# Mutating a minibinder against a Pseudomonas DUF6957 protein

A tryptophan in a loop is the most distinctive residue of the site considered here, on a DUF6957 domain-containing protein from Pseudomonas. The site also includes a tyrosine on a strand, several loop arginines, and hydrophobic side chains from strands and from helices near both ends of the chain.

Target sequence: MNLSQLTDFFDRQYTPLDGCSLSAREAEIAVREKLPSRPFCLVKHWTILDLQVSADELEALRSRGLEPVMVYASSVVLDSRGRYQPGDWVRSSFHTSHGPPGFFITKNTVYLLLGMGKRQVITMADLNALTGQ

Starting binder sequence: MSEAFLRLLQEANREDLALARQLRADYDAGRITYEQARRIHDRAFKAFMARHRAAFRGLPREERDSNRGKLLFMLFFAFFSHFLDADEDDDQ

All structures and effects described here are computed, and none has been confirmed by experiment.

The binder has 92 residues. Its helix 1 lies against the target's N-terminal helix, its helix 3 presents mostly hydrophobic side chains to a surface that includes target L49, Y72, W89 and L130, and its acidic tail reaches the target's loops. Each mutant is compared with the parent, meaning the best design so far. Target residues are labelled as such, and all others belong to the binder.

## 1. F76->N + D87->P

This double mutant is more likely to bind, by the model, and becomes the parent. On helix 3, the small, polar N76 rests against target W89, as the phenylalanine did. In the tail, proline gives up the aspartate's hydrogen bond to target S93, and elsewhere H82 loses touch with target T131. These contacts do not explain the gain, and this comparison cannot assign it to either mutation.

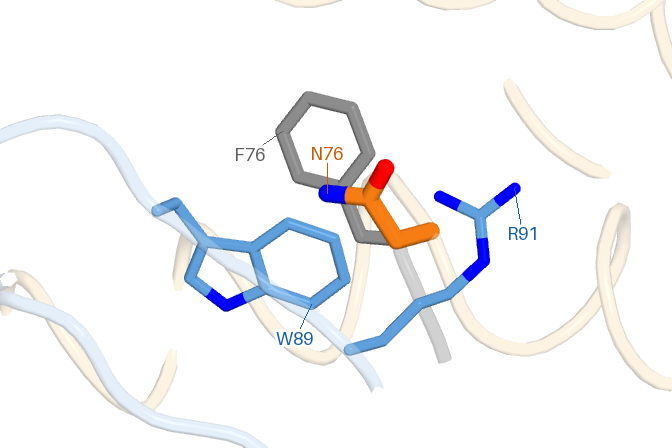
F76->N beside target W89 and R91, with the old side chain in gray, the new one in orange and target residues in blue. Here and below, any dashes link polar atoms that lie close in one sampled model; the description keeps to bonds found in a majority of the models.

## 2. F73->M + F77->Y

Together, these helix 3 mutations are predicted to weaken binding, so the parent stays. F73 contacts target F9 and L130, whereas methionine lies against target Y14, L49 and Y72. Y77 keeps the phenylalanine's neighbours, target L51, I122, L127 and L130. A hydroxyl may be costly to bury among these aliphatic side chains, but losing the ring at 73 could matter as much.

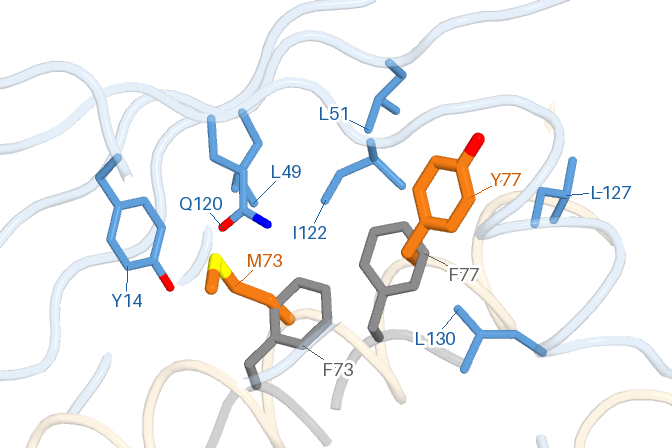
F73->M + F77->Y among target Y14, L49, L51, I122, L127 and L130.

## 3. L6->I + D91->E

Predicted binding is essentially unchanged by this pair, which is not kept. On helix 1, isoleucine preserves the contact with target L6 and adds target L3. In the tail, D91 only grazes target R81, and glutamate finds no lasting partner. Both mutations conserve the side chain's character, which fits the neutral result.

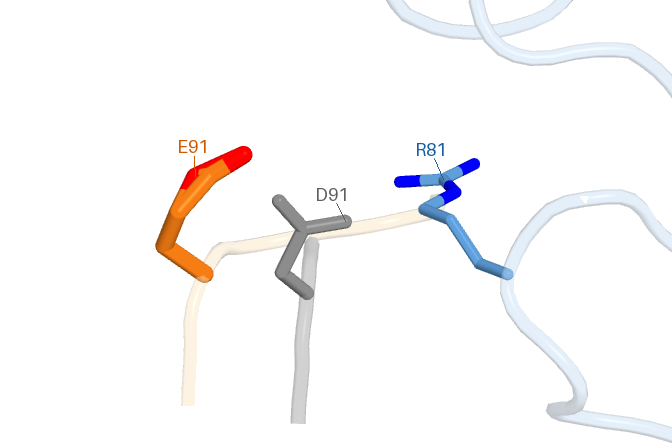
D91->E near target R81.

## 4. E3->S + D89->P

These mutations are expected neither to help nor to hurt, and the parent stands. E3, early in helix 1, brushes target L3, while D89 in the tail brushes target R83 and N108. Neither replacement keeps a stable contact, although the L84 backbone gains a hydrogen bond to target R64. The glancing contacts probably contribute little.

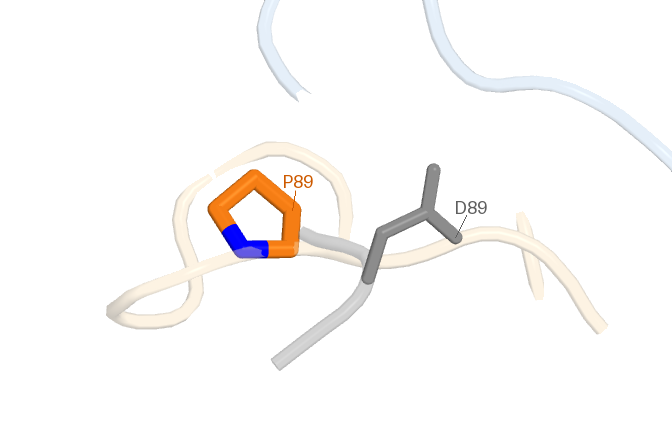
D89->P, with the old binder laid onto the new pose and no target residue close enough to draw.

## 5. L72->R

Arginine at 72 is predicted to strengthen binding greatly, and this mutant becomes the parent. The helix 3 leucine simply leans on target W89. Arginine keeps that contact and adds hydrogen bonds to the backbone of target S74 and G87. Helix 2 also joins in: R38 lies against target W89 and bonds to its backbone, and D42 forms a hydrogen bond with the same tryptophan.

Arginine probably suits this spot because its aliphatic stem can cover a ring while its guanidinium group donates hydrogen bonds to loop carbonyls. The gain comes despite some lost packing against target L6 and L130.

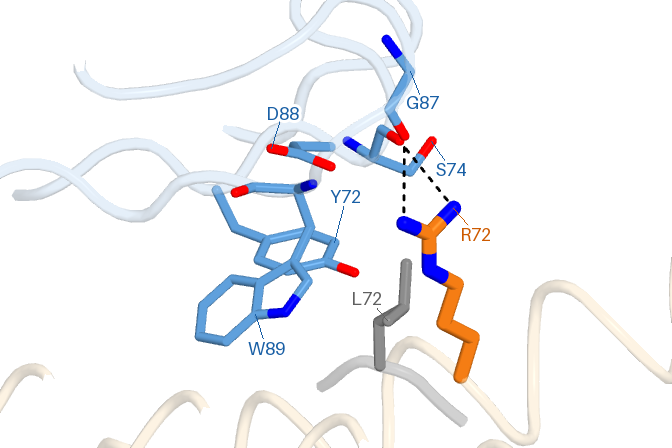
L72->R with target Y72, S74, G87, D88 and W89.

## 6. L9->F + E35->R

This combination is expected to enhance affinity, and both mutations pass into the parent. On helix 1, F9 covers target L6 and F10, as leucine did. Position 35, on helix 2, has no persistent target contact before or after. Elsewhere, Q10 gains packing against target N2 and L6, and M74 against target L130, while D89 loses a salt bridge to target R83. Either the larger ring or the charge reversal could be responsible.

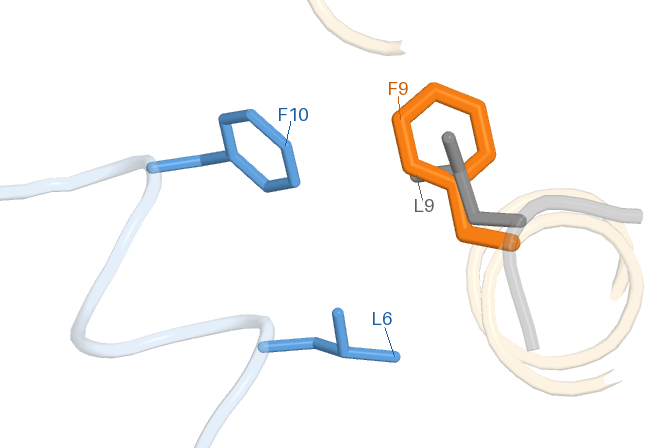
L9->F against target L6 and F10.

## 7. P87->D

Restoring the aspartate leaves expected affinity about where it was, so P87 remains. D87 only skims target S93 and N108. Nearby, D89 gains a salt bridge with target R83, but L17 and R21 let go of target G132. Since position 87 matters little here, the gain in mutant 1 probably comes from F76->N, though the background has changed since then.

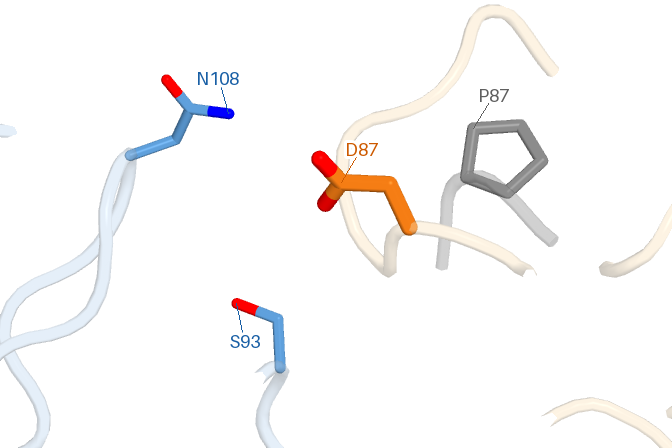
P87->D near target S93 and N108.

## 8. F9->L

With leucine back at 9, the design is about as likely to bind, by the model, and the parent keeps F9. Both side chains reach target L6 and F10, so either hydrophobic residue seems adequate. This hints that E35->R contributes to the gain in mutant 6. R35 bonds to the backbone of target R83 here, but not in the parent, so its role remains uncertain.

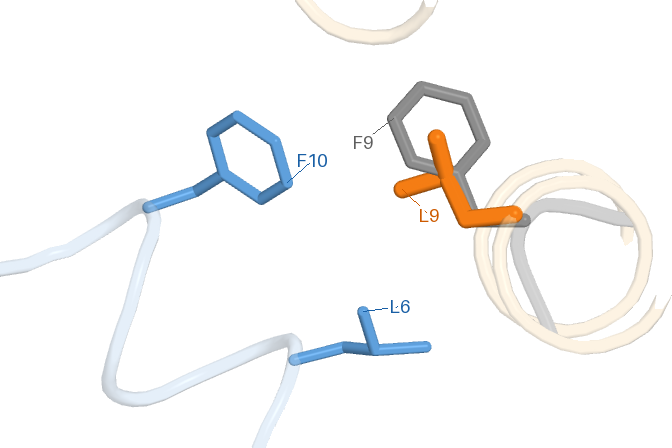
F9->L beside target L6 and F10.

## 9. N76->G + F80->E

The double mutant is expected to be a far weaker binder and is set aside. In the parent, N76 hydrogen-bonds to target Y72 and fits against target Y72 and W89, rings that glycine hardly reaches. One helical turn along, F80 contacts target M70, Y72, W89 and R91. Glutamate forms a salt bridge with target R91 but abandons target M70 and Y72. The new ion pair apparently cannot repay these losses, though the two mutations cannot be judged separately.

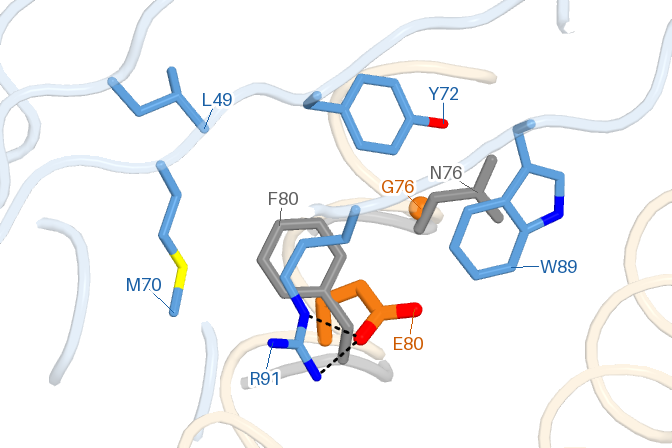
N76->G + F80->E among target L49, M70, Y72, W89 and R91.

## 10. N13->K

Lysine at 13 is expected to reduce affinity and is not carried forward. From helix 1, N13 hydrogen-bonds to the backbone of target M1. The longer lysine instead packs against target L130 and bonds to its backbone. Meanwhile R7 loses target L3, F9 loses target F10, and Q10 loses its bond to target M1. The likely cost is a looser fit along the target's N-terminal segment.

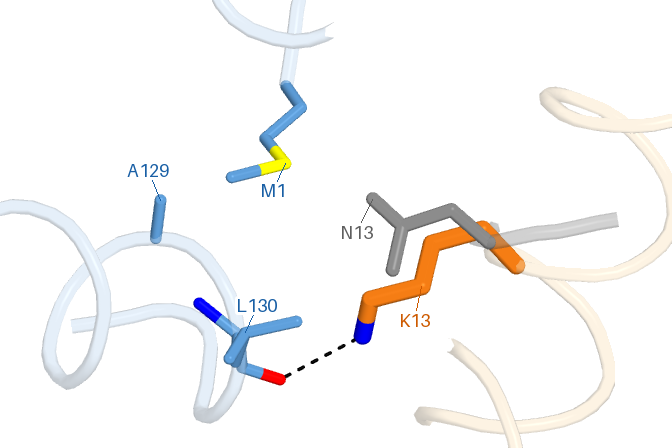
N13->K with target M1, A129 and L130.

## 11. N76->T

This single mutation is predicted to weaken binding sharply, and N76 stays. Threonine still touches target Y72 but loses the hydrogen bond to it, along with the contact to target W89. Its neighbours suffer too, as R72 releases target S74 and F80 leaves target W89. Polarity alone seems insufficient: threonine's hydroxyl has less reach than asparagine's amide, and its branched side chain is poorly suited to a helix.

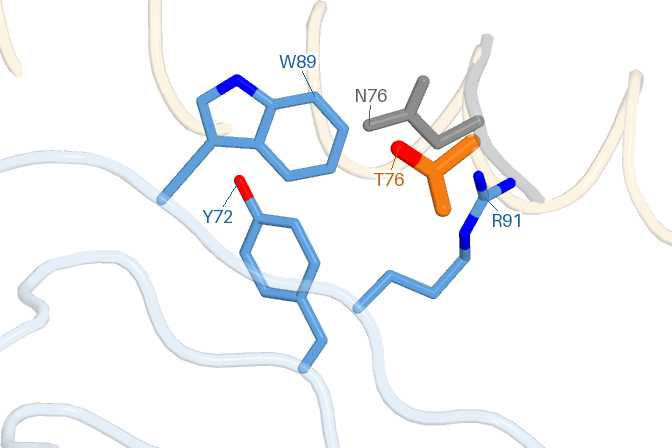
N76->T near target Y72, W89 and R91, with the old binder laid onto the new pose.

## 12. F45->E + P87->D

By the model, this mutant is much less likely to bind, and the parent is retained. Neither original residue holds a target contact, whereas E45 on helix 2 hydrogen-bonds to target W89 and D87 forms a salt bridge with target R91. N13 also shifts from target M1 to target L130.

Because P87->D alone is neutral, suspicion falls on F45->E. Its new contacts do not explain the loss. One possibility is that F45 supports the binder's own helical packing, which a charge would disturb.

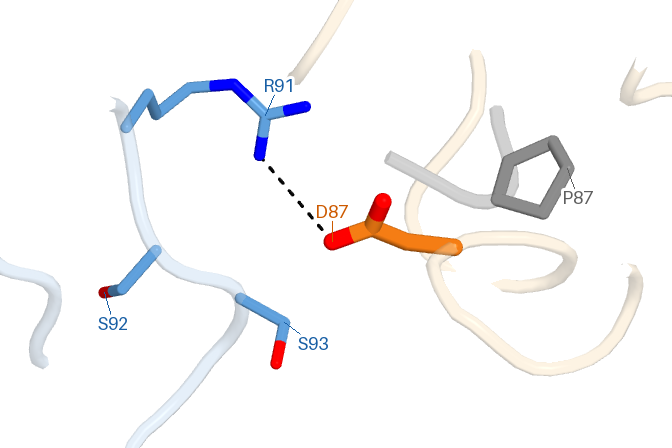
P87->D beside target R91, S92 and S93.

## 13. Q10->I

Isoleucine at 10 makes no appreciable difference to predicted binding and is not adopted. It preserves the helix 1 glutamine's packing against target N2, L3 and L6, but cannot make its hydrogen bond to the backbone of target M1. That bond may be dispensable, or the added hydrophobic surface may offset its loss.

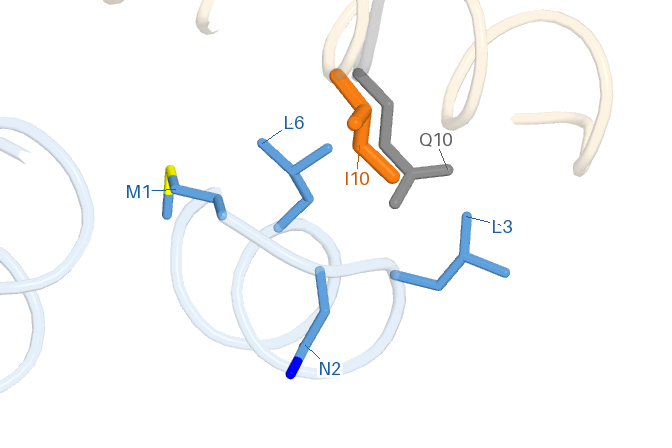
Q10->I with target M1, N2, L3 and L6.

## 14. E88->D

Shortening this tail residue has little effect on expected affinity, so the parent is unchanged. E88 makes only passing contact with target R83 and R91, while aspartate hydrogen-bonds to both the backbone and side chain of target S93. Q10 and M74 lose some packing elsewhere. Bonds made by a loop may yield little because they replace bonds to water and restrict its motion.

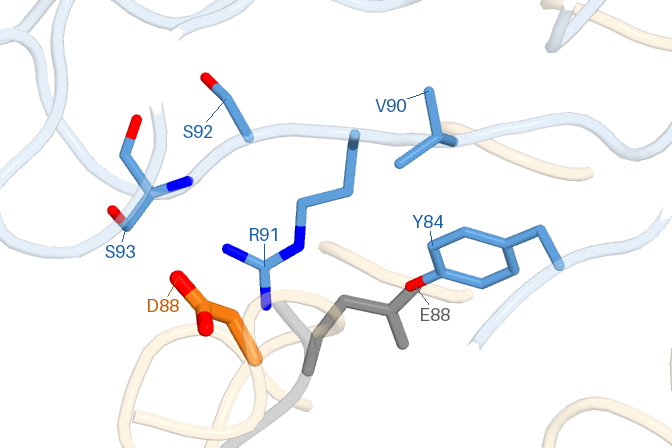
E88->D near target Y84, V90, R91, S92 and S93.

## 15. N76->S

Serine at 76 is expected to hurt badly and is dropped. It hydrogen-bonds to target R91, leaving behind the asparagine's partners, target Y72 and W89. R38 also loses its packing against target Y84 and its bond to the backbone of target W89. As with threonine, a short hydroxyl side chain appears unable to stand in for the amide, even when it finds another partner.

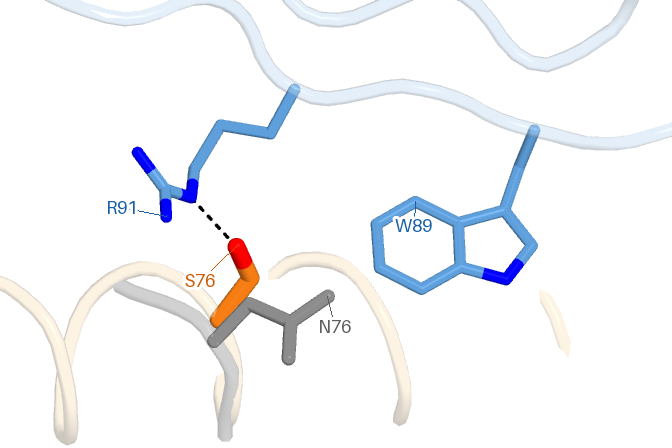
N76->S near target W89 and R91, with the old binder laid onto the new pose.

## 16. F45->E + F80->I

A much weaker binder is expected from this pair, and neither mutation is kept. Isoleucine retains the partners of F80, target M70, Y72, W89 and R91. E45 again hydrogen-bonds to target W89, and helix 1 again loses contacts, here with target N2, L6 and G132. Both mutants carrying E45 fare poorly, so that mutation may account for the loss. Whether isoleucine is tolerated at 80 remains open.

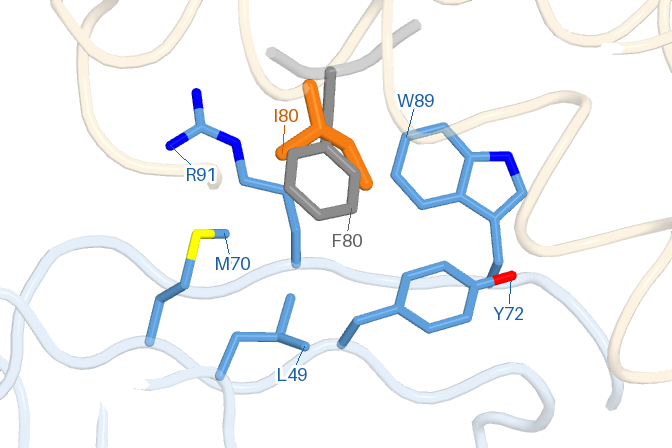
F80->I among target L49, M70, Y72, W89 and R91.

## 17. H82->I

This mutation makes the design less likely to bind, by the model, and H82 stays. At the end of helix 3, histidine rests against target T131, while isoleucine has no settled partner. L17 and R21 also lose target G132. Those last contacts vanish without penalty in mutant 7, as does the H82 contact in mutant 13, so the explanation is incomplete. The combined loss may loosen the hold on the target's C-terminus.

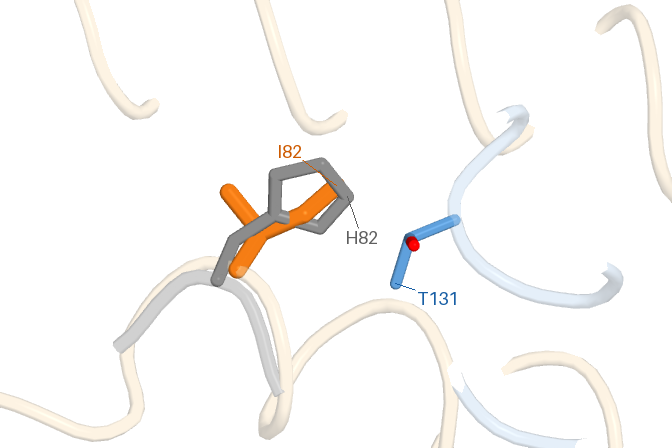
H82->I beside target T131.

## 18. E88->Y

Tyrosine at 88 is predicted to bind about as well as glutamate, and the parent stands. In place of glancing contacts, it lies along target R91, S92 and S93 and hydrogen-bonds to the backbone of target R91. D90 gains a salt bridge with target R83, while F83 loses its backbone bond to target R91. Once more, a better-connected tail brings no clear predicted benefit.

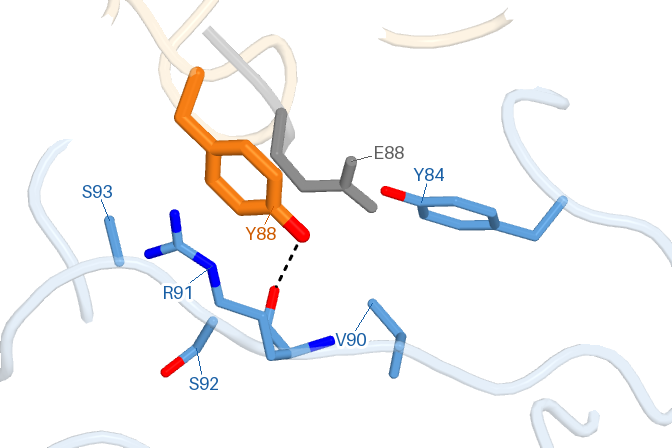
E88->Y with target Y84, V90, R91, S92 and S93.

## 19. N76->W

Tryptophan at 76 is expected to reduce affinity substantially and is not retained. It spreads across target L49, Y72, W89 and R91 but lacks the hydrogen bond to target Y72. Helix 1 loses contacts with target L3, L6 and G132, suggesting that the bulky ring shifts the binder. Every replacement of N76 loses the bond to target Y72, which points to a need for a compact, precisely placed amide.

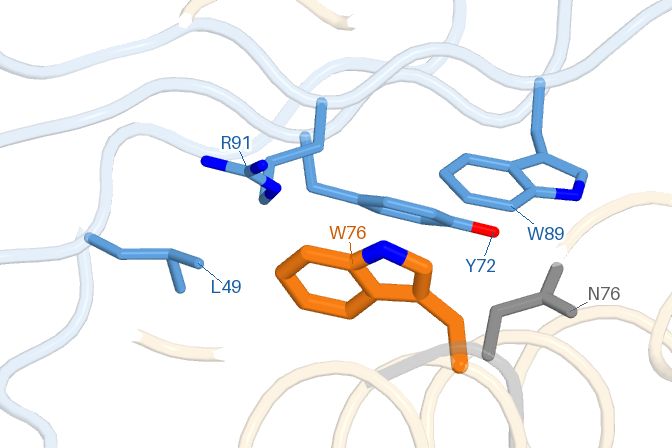
N76->W among target L49, Y72, W89 and R91.

## What this target wants from a binder

The best design overall is mutant 6, which carries L9->F + E35->R + L72->R + F76->N + D87->P. It is expected to be a far stronger binder than the start, and its interface is predicted with confidence.

Final binder sequence: MSEAFLRLFQEANREDLALARQLRADYDAGRITYRQARRIHDRAFKAFMARHRAAFRGLPREERDSNRGKLRFMLNFAFFSHFLDAPEDDDQ

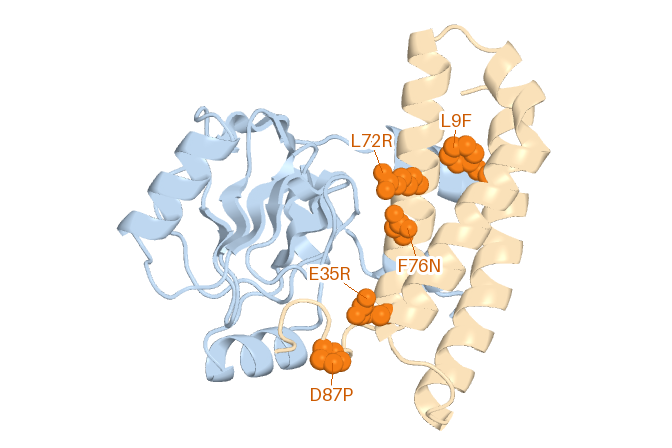
The whole final complex, with the target in pale blue, the binder in pale orange and side chains that differ from the start as orange spheres.

The predictions favor a helix 3 that combines hydrophobic packing with well-placed polar groups. The clearest preferences are arginine at 72, reaching the loop backbone at target S74, and asparagine at 76, bonding to target Y72 beside target W89. Phenylalanines at 73, 77 and 80 cover the surrounding surface, including target L49, M70 and L127. They are sensible to keep, though each is mutated only as part of a pair. From helix 2, R38 and D42 add hydrogen bonds to target W89.

Toward the target's termini, the predictions favor asparagine over lysine at 13 and histidine over isoleucine at 82. Position 9 accepts leucine or phenylalanine, and position 10 accepts glutamine or isoleucine. The tail tolerates varied side chains and gains little from extra contacts.

The changes to avoid, by these predictions, are shrinking or enlarging N76, combining methionine at 73 with tyrosine at 77, and probably placing glutamate at 45. A new hydrogen bond or salt bridge is not enough by itself, and the favored designs preserve the close fit around target Y72 and W89.